# Side-chain changes in a nanobody against a RHIM domain-containing protein

The target is a RHIM domain-containing protein from Micromonosporaceae, and the sequence here may be just one domain of it. The site is a largely helical surface that mixes leucines with polar and charged side chains.

Target: MGVELIVAALAAGASAGITGTASQAITDTYGLLKQLIKRRFAGREQAREALEGEETEPGVWQTRIGDDLRQSGAADDGQILAAARELLALADPRTAATFNISGTVHGAVGQFYEQVSFDQRTQTSEPRPPQDPAAH

Starting nanobody (VHH): QVQLQESGGGLVQAGGSLRLSCAASGSVSDMLLVGWYRQAPGKQRELVAHSLIGAPPGYADSVKGRFTISRDNAKNTVYLQMNSLKPEDTAVYYCNAFRKNSRGEFDEYWGQGTQVTVSS

Here is the predicted structure of the unmutated complex.
């Protein structure tokens, strides 16, 4: 779920960079997304190395880091999902629409996002609320 | 380098409004991703709203249509306008931001939090 969104976003960001079509927003959001994921990949050196690549195919990303995204909690991390969603919307709007549509299905009621995105953050492995976060 | 300080929290009746402010010290004009998180007692922290430079803002479904995030770069301040407040919005609200550093990486900053309490 979150894995599919993240790998689509990474592929879109890499594609925009390689084809020279990346705006400043795309370039910065791509870098930020990788950095957020890399922090979740502490201790996962092969996954961290794979993350440095520029893979334009979502399936390649999924093969290389899909399990790590799931196991590290990155796929349930609200910051990562927000960055991935925004990157995909900027770099590949057609694919971004597909994820919004996929999140709406349950009977005839229309909108059905997985509650794990923003409102069900209880599933994410997240750090405690910081008291003084600037020190890190 | 940068410190974030929230203000504007307090006690409010259900249906009321509050505007949270997150004032930054230092250089914040290039904060790429800013956001508001909240944490209720006994709950995990959750993302409420975010603003990425160059993109429309995003919101959690539970606050969509009621909360609005905005920025004032001239005042180095991020806002969260909270309307139609409900008791379930009771939480400590935290401002969060990412700023690109001279090495091309992003530094993450958090405020200390401000309490919002919505009485029924």
């Amino acid at each position: 779920m979150g894995v599919e969104l993240i790998v689509a976003a990474l592929a879109a960001g890499a594609s925009a960079g390689i084809t020279g079509t990346a705006s400043q927003a795309i370039t910065d959001t791509y870098g930020l997304l990788k950095q957020l994921i890399k922090r979740r990949f502490a201790g996962r050196e092969q996954a961290r190395e794979a993350l440095e690549g520029e893979e334009t195919e979502p399936g390649v990303w999924q093969t290389r880091i899909g399990d790590d995204l799931r196991q590290s909690g990155a796929a349930d991390d609200g910051q990562i999902l927000a960055a991935a969603r925004e990157l995909l919307a900027l770099a590949d709007p057609r694919t971004a629409a597909t994820f919004n549509i996929s999140g709406t299905v349950h009977g005839a009621v229309g909108q059905f996002y997985e509650q794990v995105s923003f409102d069900q953050r209880t599933q994410t492995s997240e750090p405690r609320p910081p008291q003084d976060p600037a020190a890190h | 380098q940068v410190q974030l300080q929230e203000s504007g929290g307090g006690l409010v009746q259900a249906g009321g409004s509050l505007r949270l402010s997150c004032a930054a010290s230092g250089s914040v004009s290039d904060m790429l991703l800013v956001g508001w998180y909240r944490q209720a007692p006994g709950k995990q922290r959750e993302l409420v709203a975010h603003s990425l430079i160059g993109a429309p803002p995003g919101y959690a479904d539970s606050v969509k249509g009621r909360f609005t995030i905005s920025r004032d770069n001239a005042k180095n301040t991020v806002y969260l306008q909270m309307n139609s407040l409900k008791p379930e919005d009771t939480a400590v609200y935290y401002c969060n931001a990412f700023r690109k550093n001279s090495r091309g990486e992003f530094d993450e900053y958090w405020g200390q939090g401000t309490q919002v309490t919505v009485s029924s």

Numbering runs sequentially along each chain and follows no antibody scheme. All structures and outcomes are computed, with no experimental confirmation. Each step applies script-chosen changes to the best design so far, the incumbent, so changed residues always belong to the binder.

## CDR3 and the surrounding loops

Step 1 is F106→R in CDR3, where the phenylalanine lies against target D28, G31, L32 and Q35 and makes a backbone hydrogen bond to Q35. The predicted outcome is a large loss of binding. No reliable pose emerges, probably because a flexible, charged side chain is a poor substitute for a flat ring over glycine and leucine.

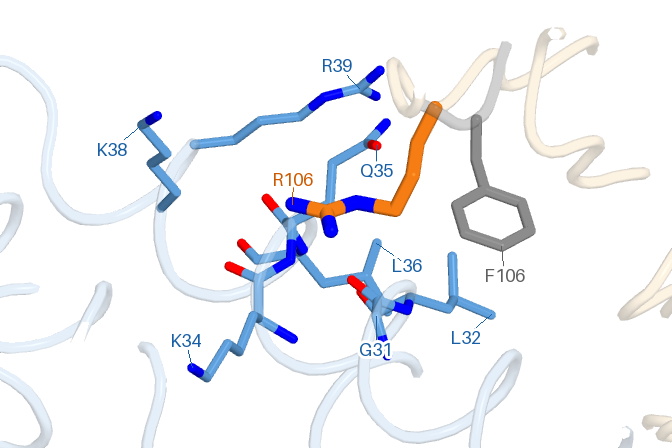
F106→R near target G31, L32 and Q35, with the old side chain gray, the new one orange and target residues blue. Only one of the repeated predictions is pictured each time, with dashes for its possible hydrogen bonds; the text follows the consensus of the predictions, so the two can differ.

Step 2 is A55→L/E108→W. A55 in CDR2 grazes target E86 and L90, while E108 in CDR3 forms a salt bridge with target R39 and a hydrogen bond to Q79. Predicted affinity trails the incumbent's by a wide margin. The variant cannot be placed with confidence. Trading a charge pair for a bulky ring is a plausible cause, though neither change is isolated.

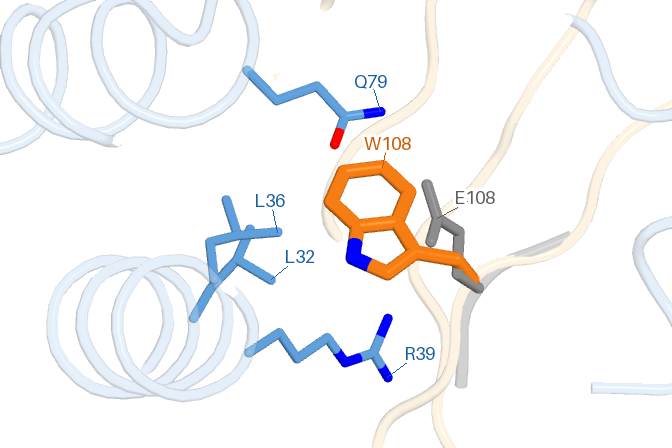
E108→W beside target L32, L36, R39 and Q79.

Step 3, Y109→A, trims a CDR3 residue with no consistent target contact. For modelled binding, the change is neutral, and the incumbent stays. The pose moves, but alanine is no more engaged, suggesting that the interface does not depend on this ring.

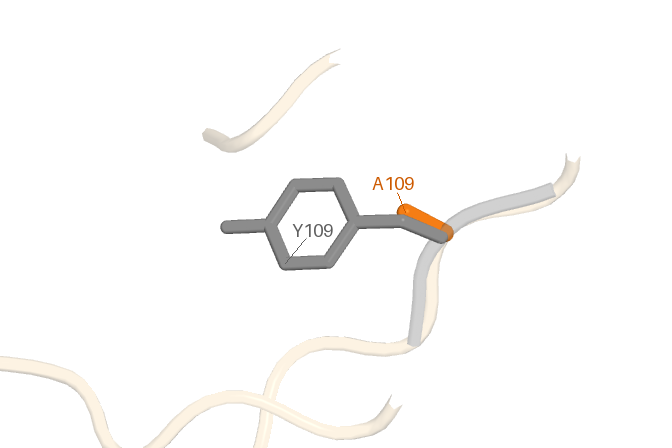
Y109→A, with no target residue close enough to draw.

Step 4 is F106→Y/E108→Y, replacing the ring over target D28, G31, L32 and Q35 and the acid paired with target R39. The variant is predicted to perform worse than the incumbent. Y106 packs against only G31 and Q35, and binder L32 loses target L32. Y108 rests on R39 and keeps the hydrogen bond to target Q79, but cannot form a salt bridge. Reduced packing, the missing charge or both could be responsible.

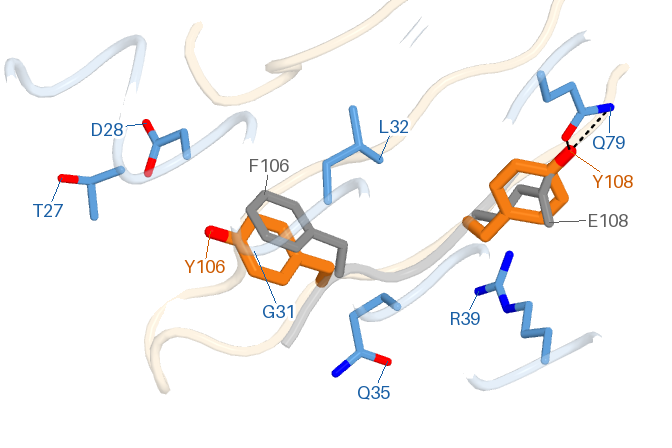
F106→Y/E108→Y among target G31, Q35, R39 and Q79.

Step 5 is F98→V/K100→E in CDR3. F98 sits against target L32, L36 and Q79, and K100 forms a salt bridge with target D28. The computed outcome is a steep drop in binding, with no dependable pose. Valine likely leaves the leucines less covered, while glutamate would face another acid.

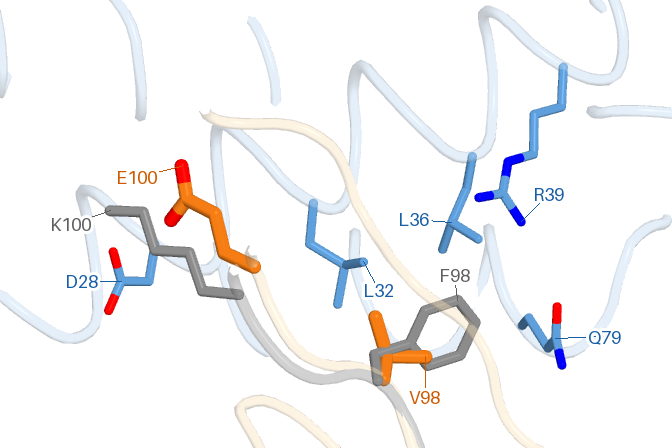
F98→V/K100→E near target D28, L32, L36 and Q79.

Step 6, D107→Y, alters a CDR3 residue that does not steadily touch the target. Expected affinity roughly equals the incumbent's, and the change is not kept. Tyrosine finds no partner either, and the shifted pose loses the backbone hydrogen bond from binder F106 to target Q35 at no evident net cost.

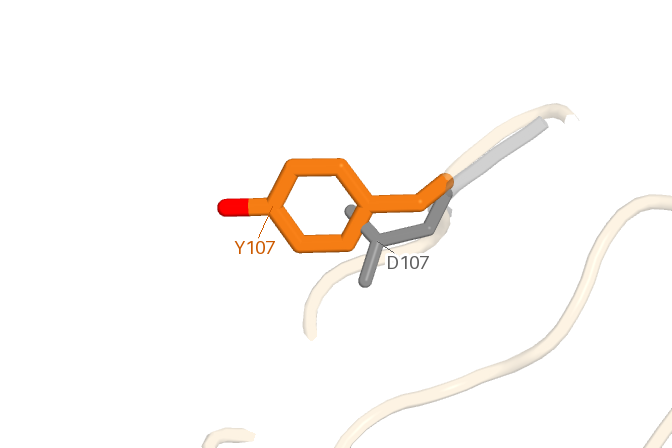
D107→Y, with no target residue in drawing range.

Step 7 is L33→Y/F106→T. Both L33, in CDR1, and F106 lean on target L32, with F106 also covering D28, G31 and Q35. For predicted binding, the pair is strongly detrimental. There is no trustworthy pose to inspect, but threonine is probably too small to replace the ring, and tyrosine may crowd the same patch.

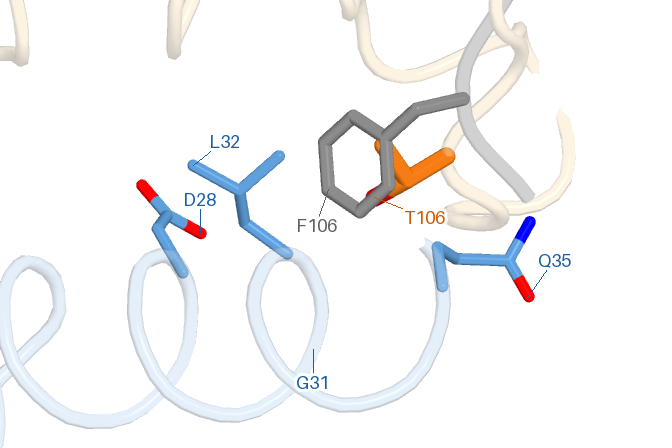
F106→T beside target D28, G31, L32 and Q35.

Step 8, A55→G, shortens the CDR2 residue that brushes target E86 and L90. The variant is modelled on par with the incumbent, which stays. In the adjusted pose glycine still brushes E86, so the methyl group seems to contribute little.

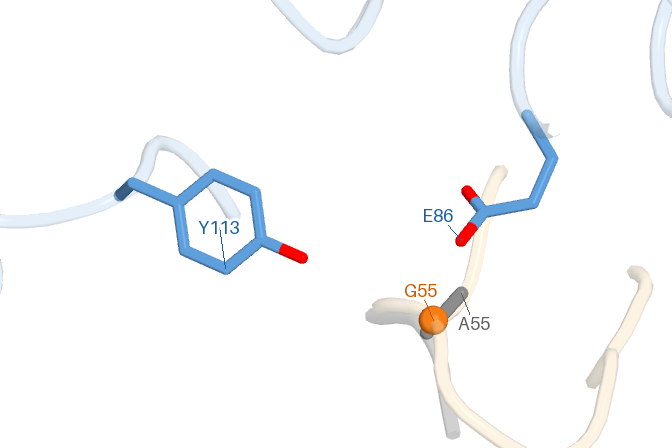
A55→G near target E86 and Y113.

Step 9 is E105→F, at a CDR3 position that only skims target Q35. The predicted outcome is a loss of binding. The pose shifts, yet phenylalanine makes the same faint contact, so the contacts do not explain the result.

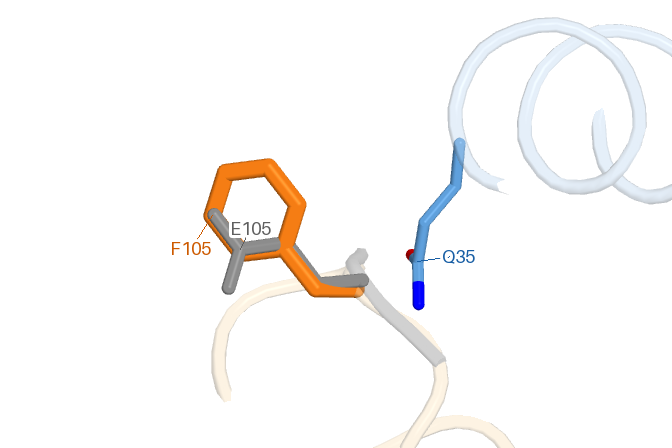
E105→F next to target Q35.

## CDR1 and CDR2 across the site

Step 10 is L32→F/N96→R. Binder L32 in CDR1 touches target D28 and L32, and N96 in CDR3 hydrogen-bonds to target Q79. Modelled affinity falls short of the incumbent's. F32 adds contact with target T29, and R96 keeps the Q79 bond but sits close to target R39. Repulsion between the arginines may outweigh any added packing.

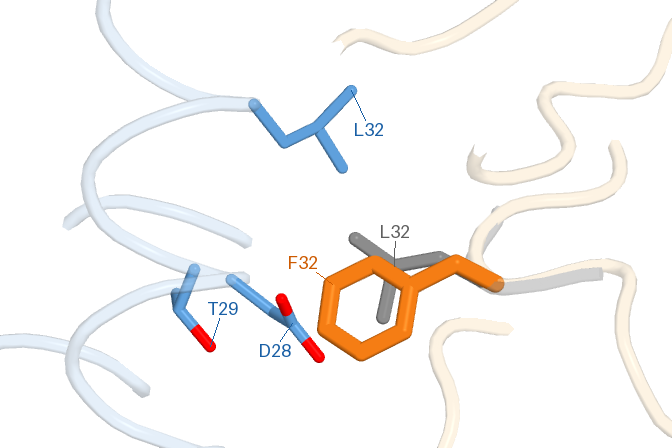
Binder L32→F against target D28, T29 and L32.

Step 11, V28→I, enlarges a CDR1 residue with no regular target contact. The change is predicted to benefit binding, and the variant becomes the incumbent. I28 also stays off the target, but the pose moves and binder A55 now packs against target E86. The effect looks indirect, perhaps through the shape of CDR1.

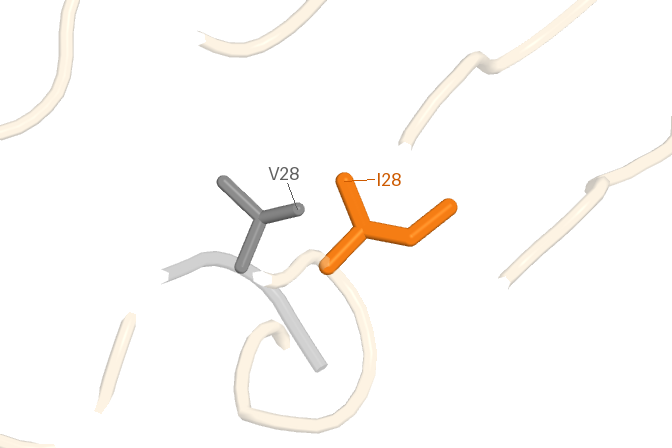
V28→I, with no target residue near enough to show.

Step 12 is L32→K/A55→R, where the leucine contacts target D28 and L32 and the alanine contacts target E86. The variant is predicted to outperform the incumbent, and both changes carry forward.

K32 keeps the leucine's contacts and adds packing and a hydrogen bond with target T29. R55 forms a salt bridge with E86 and hydrogen-bonds to the backbone of target S102 and G103, while binder L52 gains contact with target A82. Both new side chains can pack with their stems and bond with their tips, which may suit these polar edges, but their contributions cannot be separated.

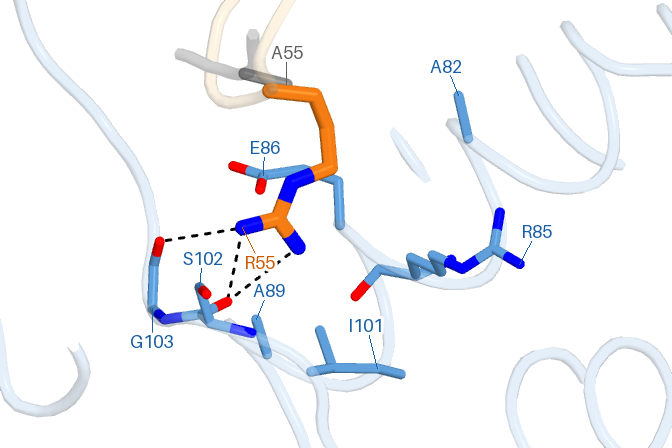
A55→R among target E86, S102 and G103.

Step 13 is G54→L/P57→K in CDR2. G54 shares a backbone-to-backbone hydrogen bond with target V105, and P57 has no steady partner. The computed outcome is a large loss of binding. L54 lacks that bond and merely grazes target A25. Binder K32 gains a salt bridge to target D28 but lets go of T29 and L32. The backbone pairing may need glycine's small size or flexibility, though removing proline could also matter.

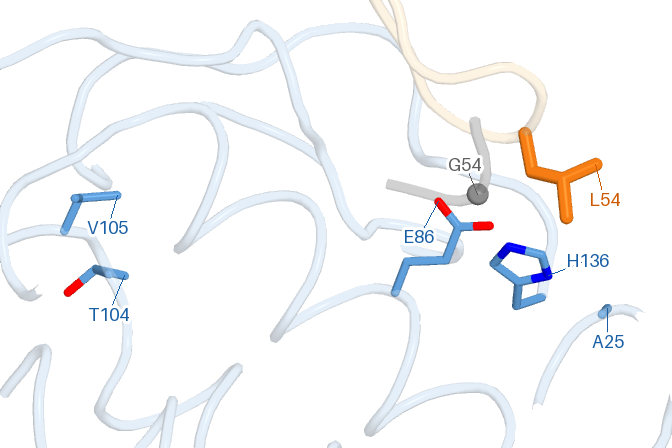
G54→L with target A25, E86, T104 and V105.

Step 14, G54→T/G58→K, replaces the same partner of target V105 along with a CDR2 glycine that has no consistent contact. Predicted affinity lies far below the incumbent's. T54 bonds to target E86 instead, and K58 sits near the like charge of target R85. Binder F98 gains contact with target Q35, but binder H50, L52 and F106 each give up an interaction. Losing V105 again points toward a need for glycine, with repulsion as another possible cause.

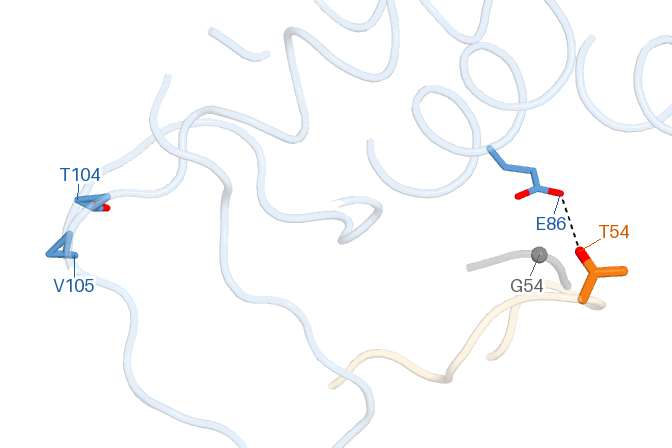
G54→T near target E86, T104 and V105.

## The nonpolar center and its rim

Step 15 is F98→L, whose ring now rests on target L32, L36 and R39. For modelled binding, the change is detrimental. Leucine reaches only L32, and binder H50 loses its contact with target A82. This single change suggests that hydrophobicity is not enough here and that the ring's breadth matters.

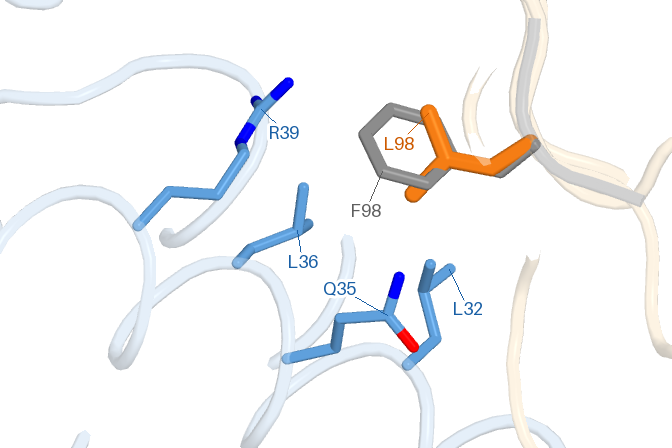
F98→L beside target L32, Q35, L36 and R39.

Step 16 is L52→I/E108→D. L52 in CDR2 nestles against target A82 and A83, while E108 both packs and pairs its charge with target R39. The variant is predicted to perform far worse than the incumbent. I52 has no steady contact, D108 keeps the salt bridge without the packing, and binder K32 stops packing against target T29. Both changes preserve chemical class, so branching or reach is the likely issue.

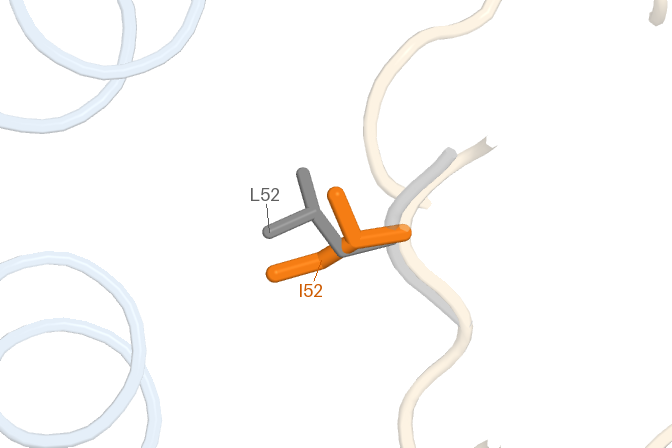
L52→I, with no target residue close enough to appear.

Step 17 is K32→Y/E105→K. K32 lies along target D28, T29 and L32 and hydrogen-bonds to T29, while E105 skims target Q35. The expected outcome is a major loss of binding. Y32 keeps those contacts and adds a bond to the backbone of target A25, and K105 still skims Q35, but binder L52 comes off target A82 and A83. The ring may tilt the binder, or the charge reversal may be costly, since replacing E105 alone is also unfavorable in step 9.

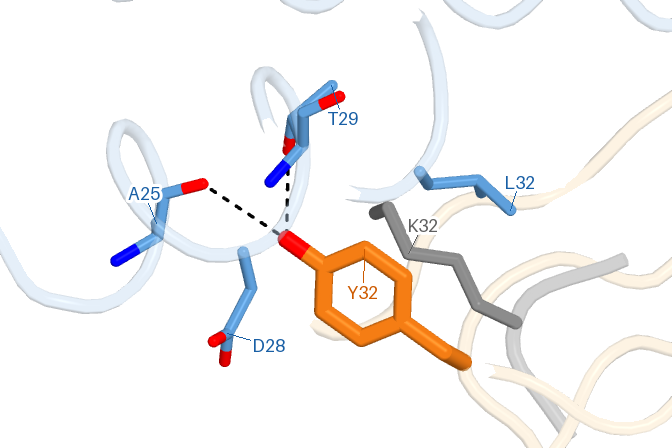
K32→Y among target A25, D28, T29 and L32.

Step 18 is M31→L/N101→S, in CDR1 and CDR3, where neither residue consistently meets the target. Predicted affinity exceeds the incumbent's, and both changes are kept. Neither new residue makes a steady contact. In the shifted pose, binder G104 gains a backbone hydrogen bond to target D28, while binder K32 stops packing on target T29 and L32. Loop reshaping is plausible, but the contacts do not settle the cause.

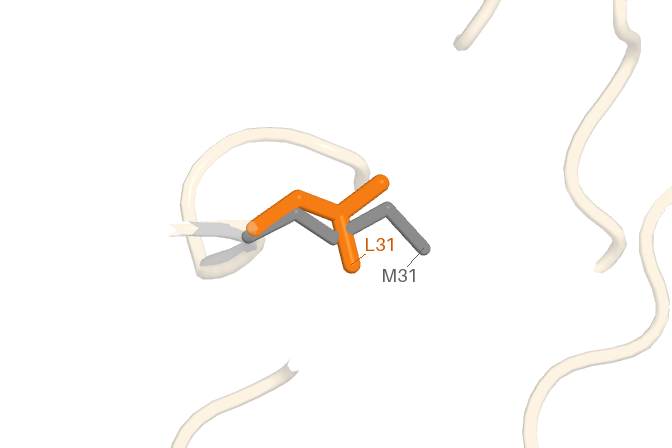
M31→L, with no target residue within drawing distance.

## What this target wants from a binder

The best design overall carries V28→I/M31→L/L32→K/A55→R/N101→S. It is predicted to bind far better than the start, with a confidently modelled interface.

Final nanobody: QVQLQESGGGLVQAGGSLRLSCAASGSISDLKLVGWYRQAPGKQRELVAHSLIGRPPGYADSVKGRFTISRDNAKNTVYLQMNSLKPEDTAVYYCNAFRKSSRGEFDEYWGQGTQVTVSS

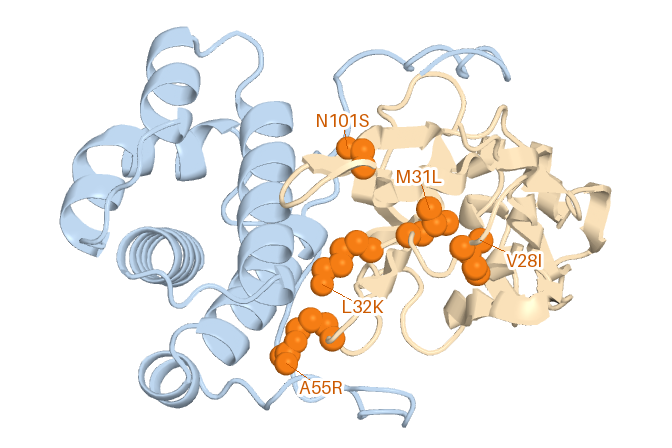
The whole final complex, with the target pale blue, the binder pale orange and side chains that differ from the start as orange spheres.

The predictions favor a closely fitted nonpolar center. Binder L33 and F98 cover target L32 and L36, F106 lies over target D28 and L32, and L52 meets target A82 and A83. The clearest evidence is for phenylalanine at 98 and 106, each tested by a single change.

Around that center, they favor complementary charges on long side chains: binder K100 with target D28, E108 with target R39, and R55 with target E86. Hydrogen bonds join binder K32 to target T29, framework Y37 to target R39 and Q79, and the G54 backbone to target V105. Support for these comes from modelled contacts and paired changes, so their individual worth is less certain.

The predictions argue against shrinking the central rings, replacing G54, or placing like charges near target D28, R39 or R85. Even conservative swaps at contact positions can be costly. Modest changes just off the interface, as at binder 28, 31 and 101, are worth exploring because they may alter how the loops settle onto the target.